User: What is the target, and where is the site?

Expert: It is an arachnid histone acetyltransferase, possibly a single domain, and the site spans helices and loops near the chain's C-terminal end. All structures and binding effects here are inferred by computation, not observed.

User: The target sequence is: MVKGHYLCIKLDVKDHKLYCQNLCLMAKLFLDHKTLYFDVEPFLFYVLTECDKHGAHLVGYFSKEKESPDGNNVACILTLPPYQRKGFGKFLIAFSYELTKKEHAIGSPEKPLSYLGKLSYRSYGSWVIMDILKGYRGALSVKGLSHMSSITQCDIISTF

The starting binder, a nanobody numbered sequentially along its chain, is: QVQLVESGGGLVQPGGSLRLSCAASGFTFNYGVMGWFRQDPGKEREFVAALMLGVPLRAYADSVKGRFTISRDNAKNTLYLQMNNPKPEDTAVYYCARLTLRKTSKGYELLEYWGQGTQVTVSS

The two are predicted to dock like this:
């Protein structure tokens, strides 16, 4: 029995400008510090949907600067209220760090984070640290943890 | 001064149970990682289980998952390892450990604290 399908779709703004703008406007309802709604061309959007016989239903998304001078791997991230506290936020965060690892980089979300965002990132970072600890064979360092996880040293420190 | 003191080790029969304790002093149970490792003579120390003090997250080695349970009592500053259905291969010295951060003039250091160990022997 198939238990529902989730699809994370990369959107290039050139082909989906209005949709991405509408995502930004909707996200403003939940994110106090969000300021960009119209000028979406510098970003990639990664949209998580739940697919069933009625179509693809928005679960959440994150945006990412195509080229981030500040080393941000996420510009904006949101899980819609019906899907919160069900692991989808952690999935989106994990996905963003997997992209960062494939880029051979270390990254951090754009700050400030919402209250729920802070909790989700700390939970994710804690999980990553514990997973690394399973293979622990010697001395660890903050720099070592950062390199293994693609999480910045500052964010590793904040997770503790 | 941080101290970790293990207790509760001893002889146990396969299929029985044993509870290890780690009494902690010199810090408050509020952040960092605490866990259990074990070591046979002449071998490398092996991860058993850990928890994060600041969030409800636990991790277990595959070899003990479903049999061992890590827990804590914040009022007593004590970490526990409940060992159910132990097997002869679980025989080892069990160590309590803490990983935490210390701010220095050069940045943050990751510090490791270890207890003295407690022997667990599972006899067939």
């Amino acid at each position: 029995m198939v238990k529902g399908h989730y699809l994370c779709i990369k959107l290039d703004v050139k082909d989906h400008k209005l949709y991405c703008q509408n995502l930004c406007l909707m996200a403003k309802l939940f994110l106090d510090h969000k300021t960009l709604y119209f000028d979406v061309e510098p970003f990639l959007f990664y949209v998580l949907t739940e697919c069933d016989k009625h179509g693809a239903h928005l679960v959440g998304y994150f945006s990412k600067e195509k080229e981030s001078p500040d080393g941000n791997n996420v510009a904006c991230i949101l899980t819609l209220p019906p899907y919160q506290r069900k692991g989808f936020g952690k999935f989106l965060i994990a996905f963003s760090y997997e992209l960062t690892k494939k880029e051979h980089a270390i990254g951090s979300p754009e700050k400030p984070l919402s209250y729920l965002g802070k909790l989700s990132y700390r939970s994710y970072g804690s999980w990553v640290i514990m997973d690394i600890l399973k293979g622990y064979r010697g001395a660890l360092s903050v720099k070592g943890l950062s390199h293994m996880s693609s999480i910045t040293q500052c964010d590793i420190i904040s997770t503790f | 001064q941080v101290q970790l003191v293990e207790s509760g080790g001893g002889l146990v029969q396969p299929g029985g149970s044993l509870r290890l304790s780690c009494a902690a002093s010199g810090f408050t149970f509020n952040y960092g990682v605490m866990g259990w490792f074990r070591q046979d003579p002449g071998k490398e120390r092996e991860f058993v289980a850990a928890l994060m003090l600041g969030v409800p997250l636990r991790a277990y080695a595959d070899s003990v998952k479903g049999r061992f349970t890590i827990s804590r009592d914040n009022a007593k500053n004590t970490l526990y390892l409940q060992m159910n259905n132990p097997k002869p291969e679980d025989t080892a010295v069990y160590y309590c450990a803490r990983l935490t951060l210390r701010k220095t003039s050069k940045g943050y250091e990751l510090l490791e604290y270890w207890g003295q160990g407690t022997q667990v022997t599972v006899s067939s």

Each trial modifies the template, the best design so far. What do G32L in CDR1 and L101F and L110E in CDR3 do?

Expert: The variant is predicted to bind more weakly. Neither it nor the starting design can be placed reliably on the target, so contacts cannot explain the difference.

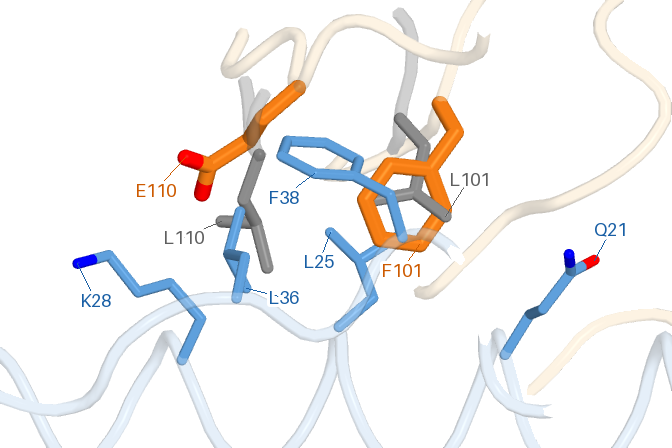
Binder replacements L110E and L101F are shown with target Q21, L25, K28, L36 and F38, with old side chains gray, new ones orange and target residues blue. Each close-up shows one of several predicted models, with close polar atoms joined by dashes; the description keeps to bonds found in a majority of the models.

User: What about V33W in CDR1, with Y108F and L110Y in CDR3?

Expert: Predicted binding is weaker, and the starting design remains the template. Despite the added aromatic bulk, the binder's position stays uncertain.

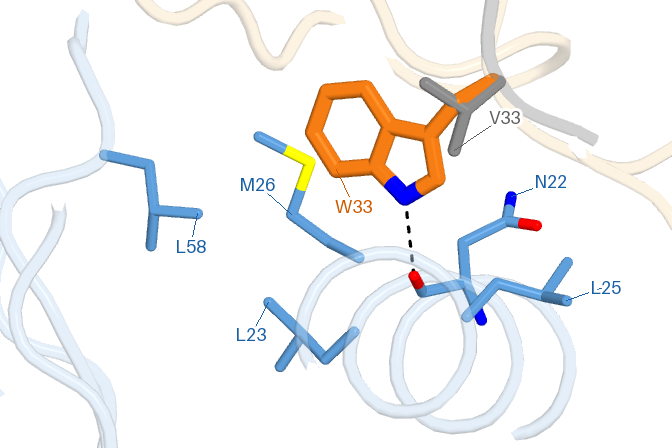
Binder V33W is shown with target N22, L23, L25, M26 and L58.

User: And N30D in CDR1 with L51F in CDR2?

Expert: This pair is predicted to bind far more tightly and becomes the template. The binder now has a defined position, although its D30 makes no consistent contact and its F51 only grazes target M130. The effect may be indirect, perhaps through loop shape, and cannot be assigned to either replacement alone.

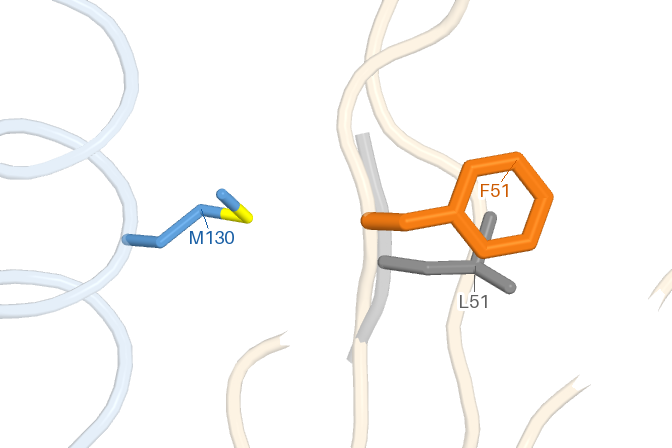
Binder L51F is shown with target M130.

User: How do A50L and L57I in CDR2 fare with L99K in CDR3?

Expert: The modelled interface deteriorates, so the template stays. Binder L50 meets target K134, I57 adds target S123, and K99 hydrogen-bonds to the backbone of target L133. However, framework F37 and F47 lose target Y136 and L133 respectively, and binder L53 loses its backbone hydrogen bond to target R122. These losses may outweigh the gains.

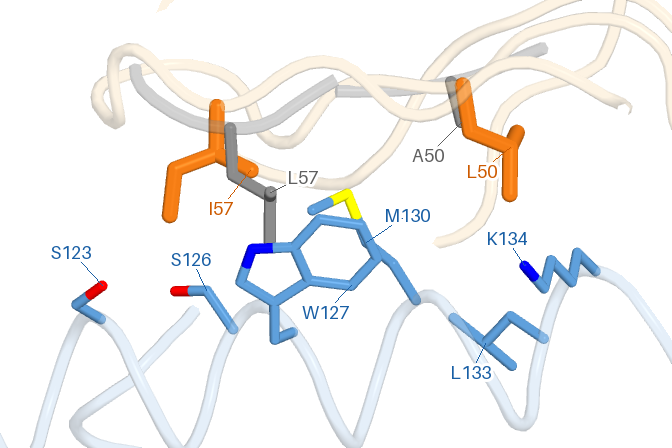
Binder L57I and A50L are shown with target S123, W127, M130, L133 and K134.

User: What does E112M in CDR3 do alone?

Expert: The modelled interface improves, and M112 is carried forward. The glutamate hydrogen-bonds to target Y136, whereas methionine rests against it. Binder L99 also gains target L140 and F160, and binder L110 gains target V142. A flexible, uncharged side chain probably lets CDR3 settle onto this hydrophobic patch.

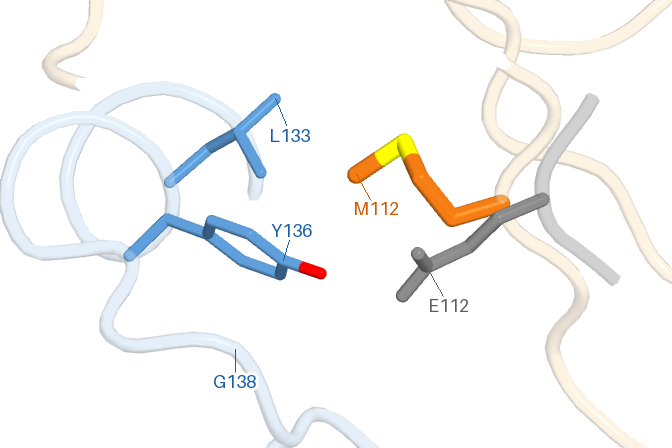
Binder E112M is shown with target L133, Y136 and G138.

User: What about Y31L, A50M and L110N, one in each CDR?

Expert: Binding is predicted to be much weaker, with no reliable placement. In the template, Y31 lies against target F160, A50 brushes target M130, and L110 nestles among target L140, S141, V142, L145 and F160. Polar asparagine plausibly suits that largely nonpolar patch poorly, though the other replacements may contribute.

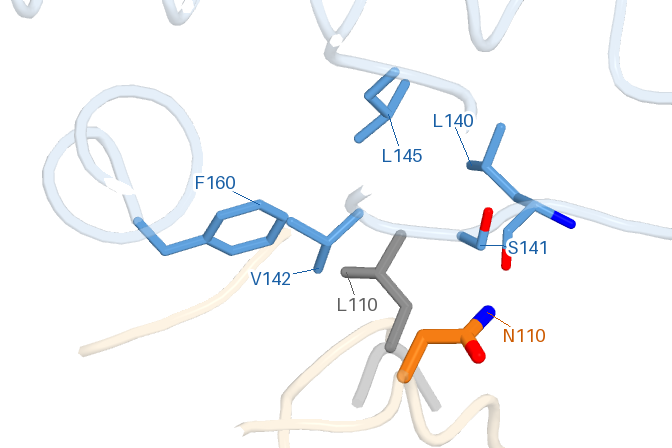
Binder L110N is shown with target L140, S141, V142, L145 and F160.

User: And G32S, V55T and L101R, again one per CDR?

Expert: Predicted binding is essentially unchanged, and the template is kept. Binder R101 preserves leucine's contacts with target I157 and F160, presumably through its aliphatic stem, and adds a hydrogen bond to the I157 backbone. Binder S32, like glycine, skims target F160, while T55 sits more loosely than valine on target R122 and S126. Gains and losses elsewhere may cancel.

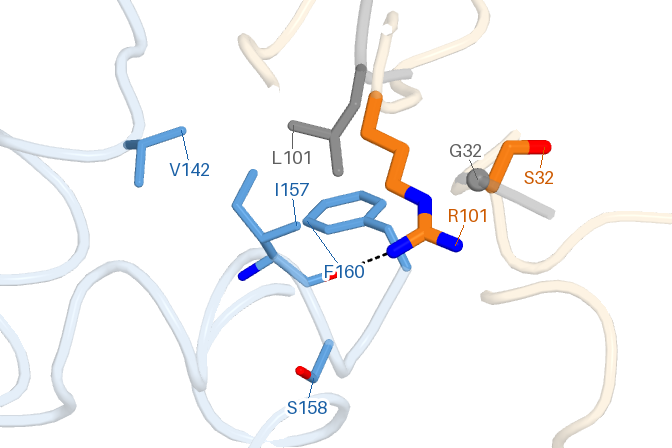
Binder L101R and G32S are shown with target V142, I157, S158 and F160.

User: What follows from K106S, L110E and M112E, all in CDR3?

Expert: The modelled interface deteriorates sharply, leaving the binder's position uncertain. Binder K106 has no lasting contact to lose. The likelier cause is negative charge where binder L110 covers the hydrophobic patch and M112 meets target Y136.

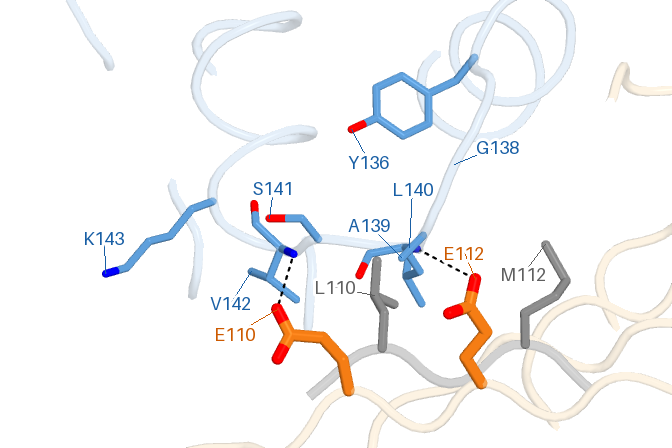
Binder L110E and M112E are shown with target Y136, L140, S141 and V142.

User: How about G32Y in CDR1, A59S in CDR2 and L99Y in CDR3?

Expert: This variant is predicted to bind far more weakly. Binder Y32 presses on target F160, S59 trades target M130 for a hydrogen bond to K134, and Y99 leaves target L140 and F160 for L133 and the Y136 backbone. Meanwhile, binder Y31, F37 and F47 lose contacts, suggesting that the added bulk displaces useful aromatic packing.

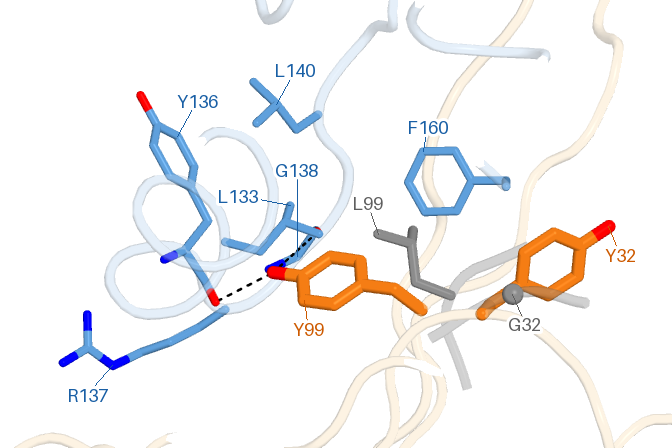
Binder L99Y and G32Y are shown with target L133, Y136, L140 and F160.

User: What does L110K in CDR3 do by itself?

Expert: Predicted binding weakens greatly, and no dependable arrangement remains. This trial isolates binder position 110. Lysine would bring a charge among target L140, V142, L145 and F160, where burying leucine is probably much more favorable.

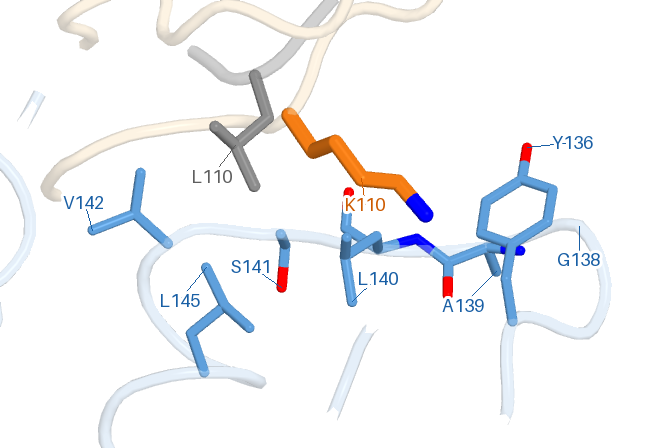
Binder L110K is shown with target Y136, L140, S141, V142 and L145.

User: And M112Y, in the same loop?

Expert: The modelled interface deteriorates markedly. Tyrosine hydrogen-bonds to the backbone of target L140 but gives up methionine's contact with target Y136. Binder W114 also loses Y136, and binder L99 loses L140. The rigid ring seems to disturb its neighbors, and as with glutamate here, a hydrogen bond appears a poor substitute for packing.

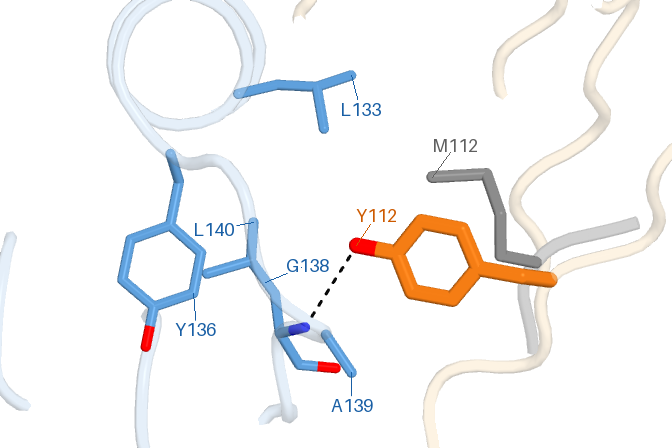
Binder M112Y is shown with target L133, Y136 and L140.

User: What about G54T in CDR2, with L99Y and L101A in CDR3?

Expert: Much weaker binding is predicted, without a trustworthy placement. In the template, the G54 backbone hydrogen-bonds to target R122, while L99 and L101 together cover target L140, I157 and F160. Threonine may strain the loop, tyrosine may crowd the interface and alanine may leave a gap, but these effects cannot be separated.

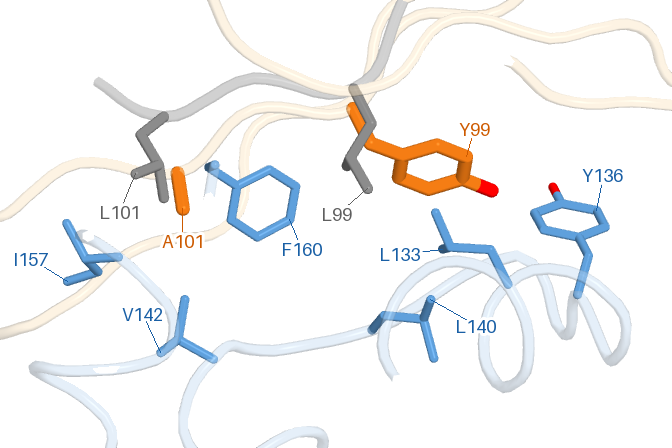
Binder L99Y and L101A are shown with target L133, L140, I157 and F160.

User: How do A50V and L53S in CDR2 fare with L110F in CDR3?

Expert: The modelled interface deteriorates severely, and the binder has no clear position. Phenylalanine is hydrophobic but may fit poorly where binder L110 sits. Changing binder L53, whose backbone bonds to target R122, or binder A50, beside target M130, could also matter.

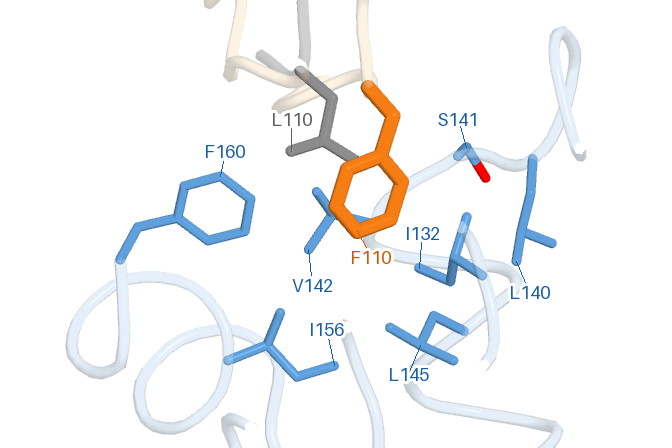
Binder L110F is shown with target L140, V142, L145 and F160.

User: And F29D in CDR1, L57Y in CDR2 and L99I in CDR3?

Expert: The variant is predicted to bind more tightly, and all three enter the template. Binder Y57 keeps leucine's partners, target W127 and M130, which may suit an aromatic ring. Binder I99 retains target F160 and exchanges L140 for L133, while position 29 has no stable contact either way. Binder V33 gains target M130, though other contacts go, including binder L110 with target L145. No single replacement can take the credit.

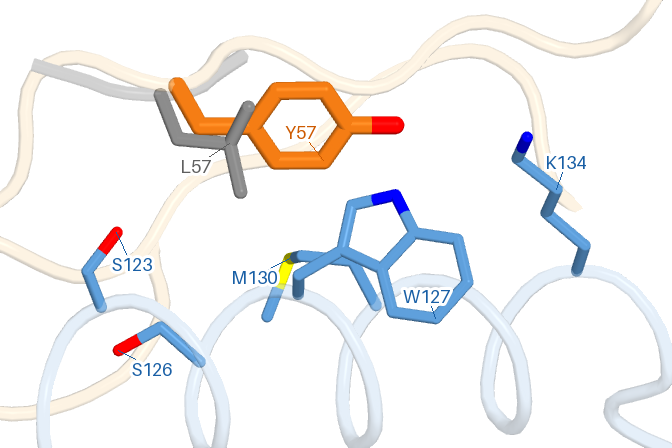
Binder L57Y is shown with target S123, S126, W127, M130 and K134.

User: What happens with G32E in CDR1 and L110V in CDR3?

Expert: Binding is expected to be far weaker. The shorter V110 keeps target L140 and S141 but no longer reaches V142 or F160. Binder E32 puts an acidic side chain against target F160, which glycine only skims. Either change could be costly.

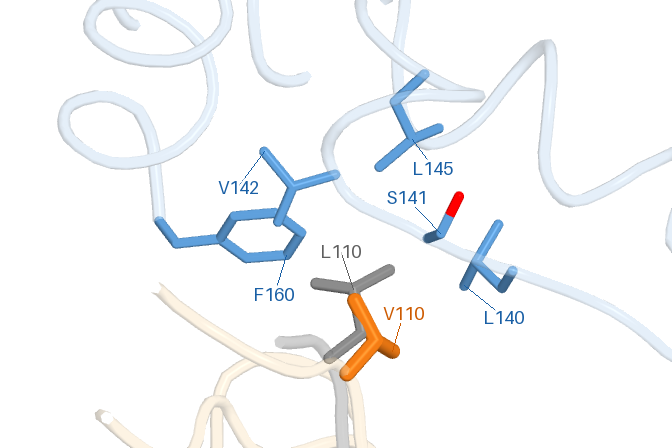
Binder L110V is shown with target L140, S141, V142, L145 and F160.

User: What does Y31Q in CDR1 do?

Expert: Predicted binding stays about level, so the template keeps Y31. Glutamine lies against target F160 as tyrosine does, suggesting that this contact does not require a ring.

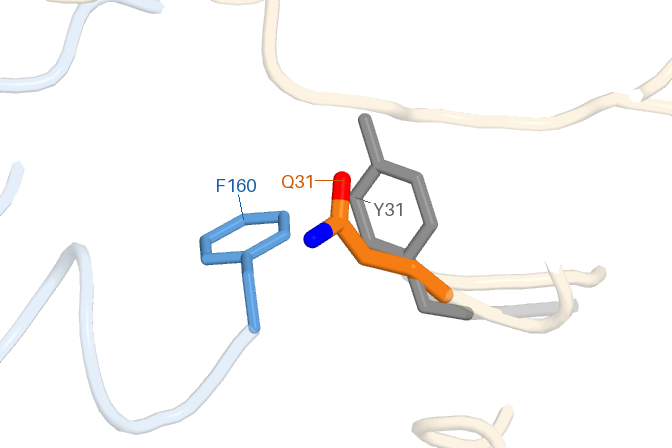
Binder Y31Q is shown with target F160.

User: Which design is best overall?

Expert: The template carrying F29D, N30D, L51F, L57Y, L99I and E112M. It is predicted to bind far more tightly than the start, with a confidently modelled interface. Its sequence is: QVQLVESGGGLVQPGGSLRLSCAASGFTDDYGVMGWFRQDPGKEREFVAAFMLGVPYRAYADSVKGRFTISRDNAKNTLYLQMNNPKPEDTAVYYCARITLRKTSKGYELLMYWGQGTQVTVSS

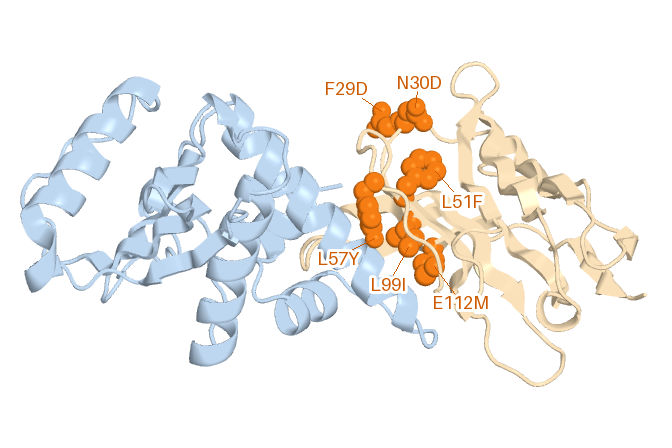
The whole complex shows the target in pale blue and the binder in pale orange, with side chains that differ from the start as orange spheres.

User: What does this target want from a binder?

Expert: The predictions favor closely fitted, mostly hydrophobic contacts. In CDR3, the clearest preferences are leucine at 110, against target L140, V142 and F160, and flexible methionine at 112, against target Y136. Aliphatic I99 and L101 extend this surface over target L133, I157 and F160.

Elsewhere, binder M52, V55 and Y57 cover the target helix from R122 to M130. Framework F37, F47 and W114 supply aromatic packing around target L133 and Y136, and binder E44 forms a salt bridge with target R137. The predictions also favor keeping binder D30 and F51 together, despite their scant contact.

Binder positions 31 and 101 appear to tolerate long polar side chains that preserve packing. The predictions argue against charge at 110 and glutamate or tyrosine at 112. Less certainly, because those trials combine replacements, they also disfavor resizing 110 or placing tyrosine or lysine at 99.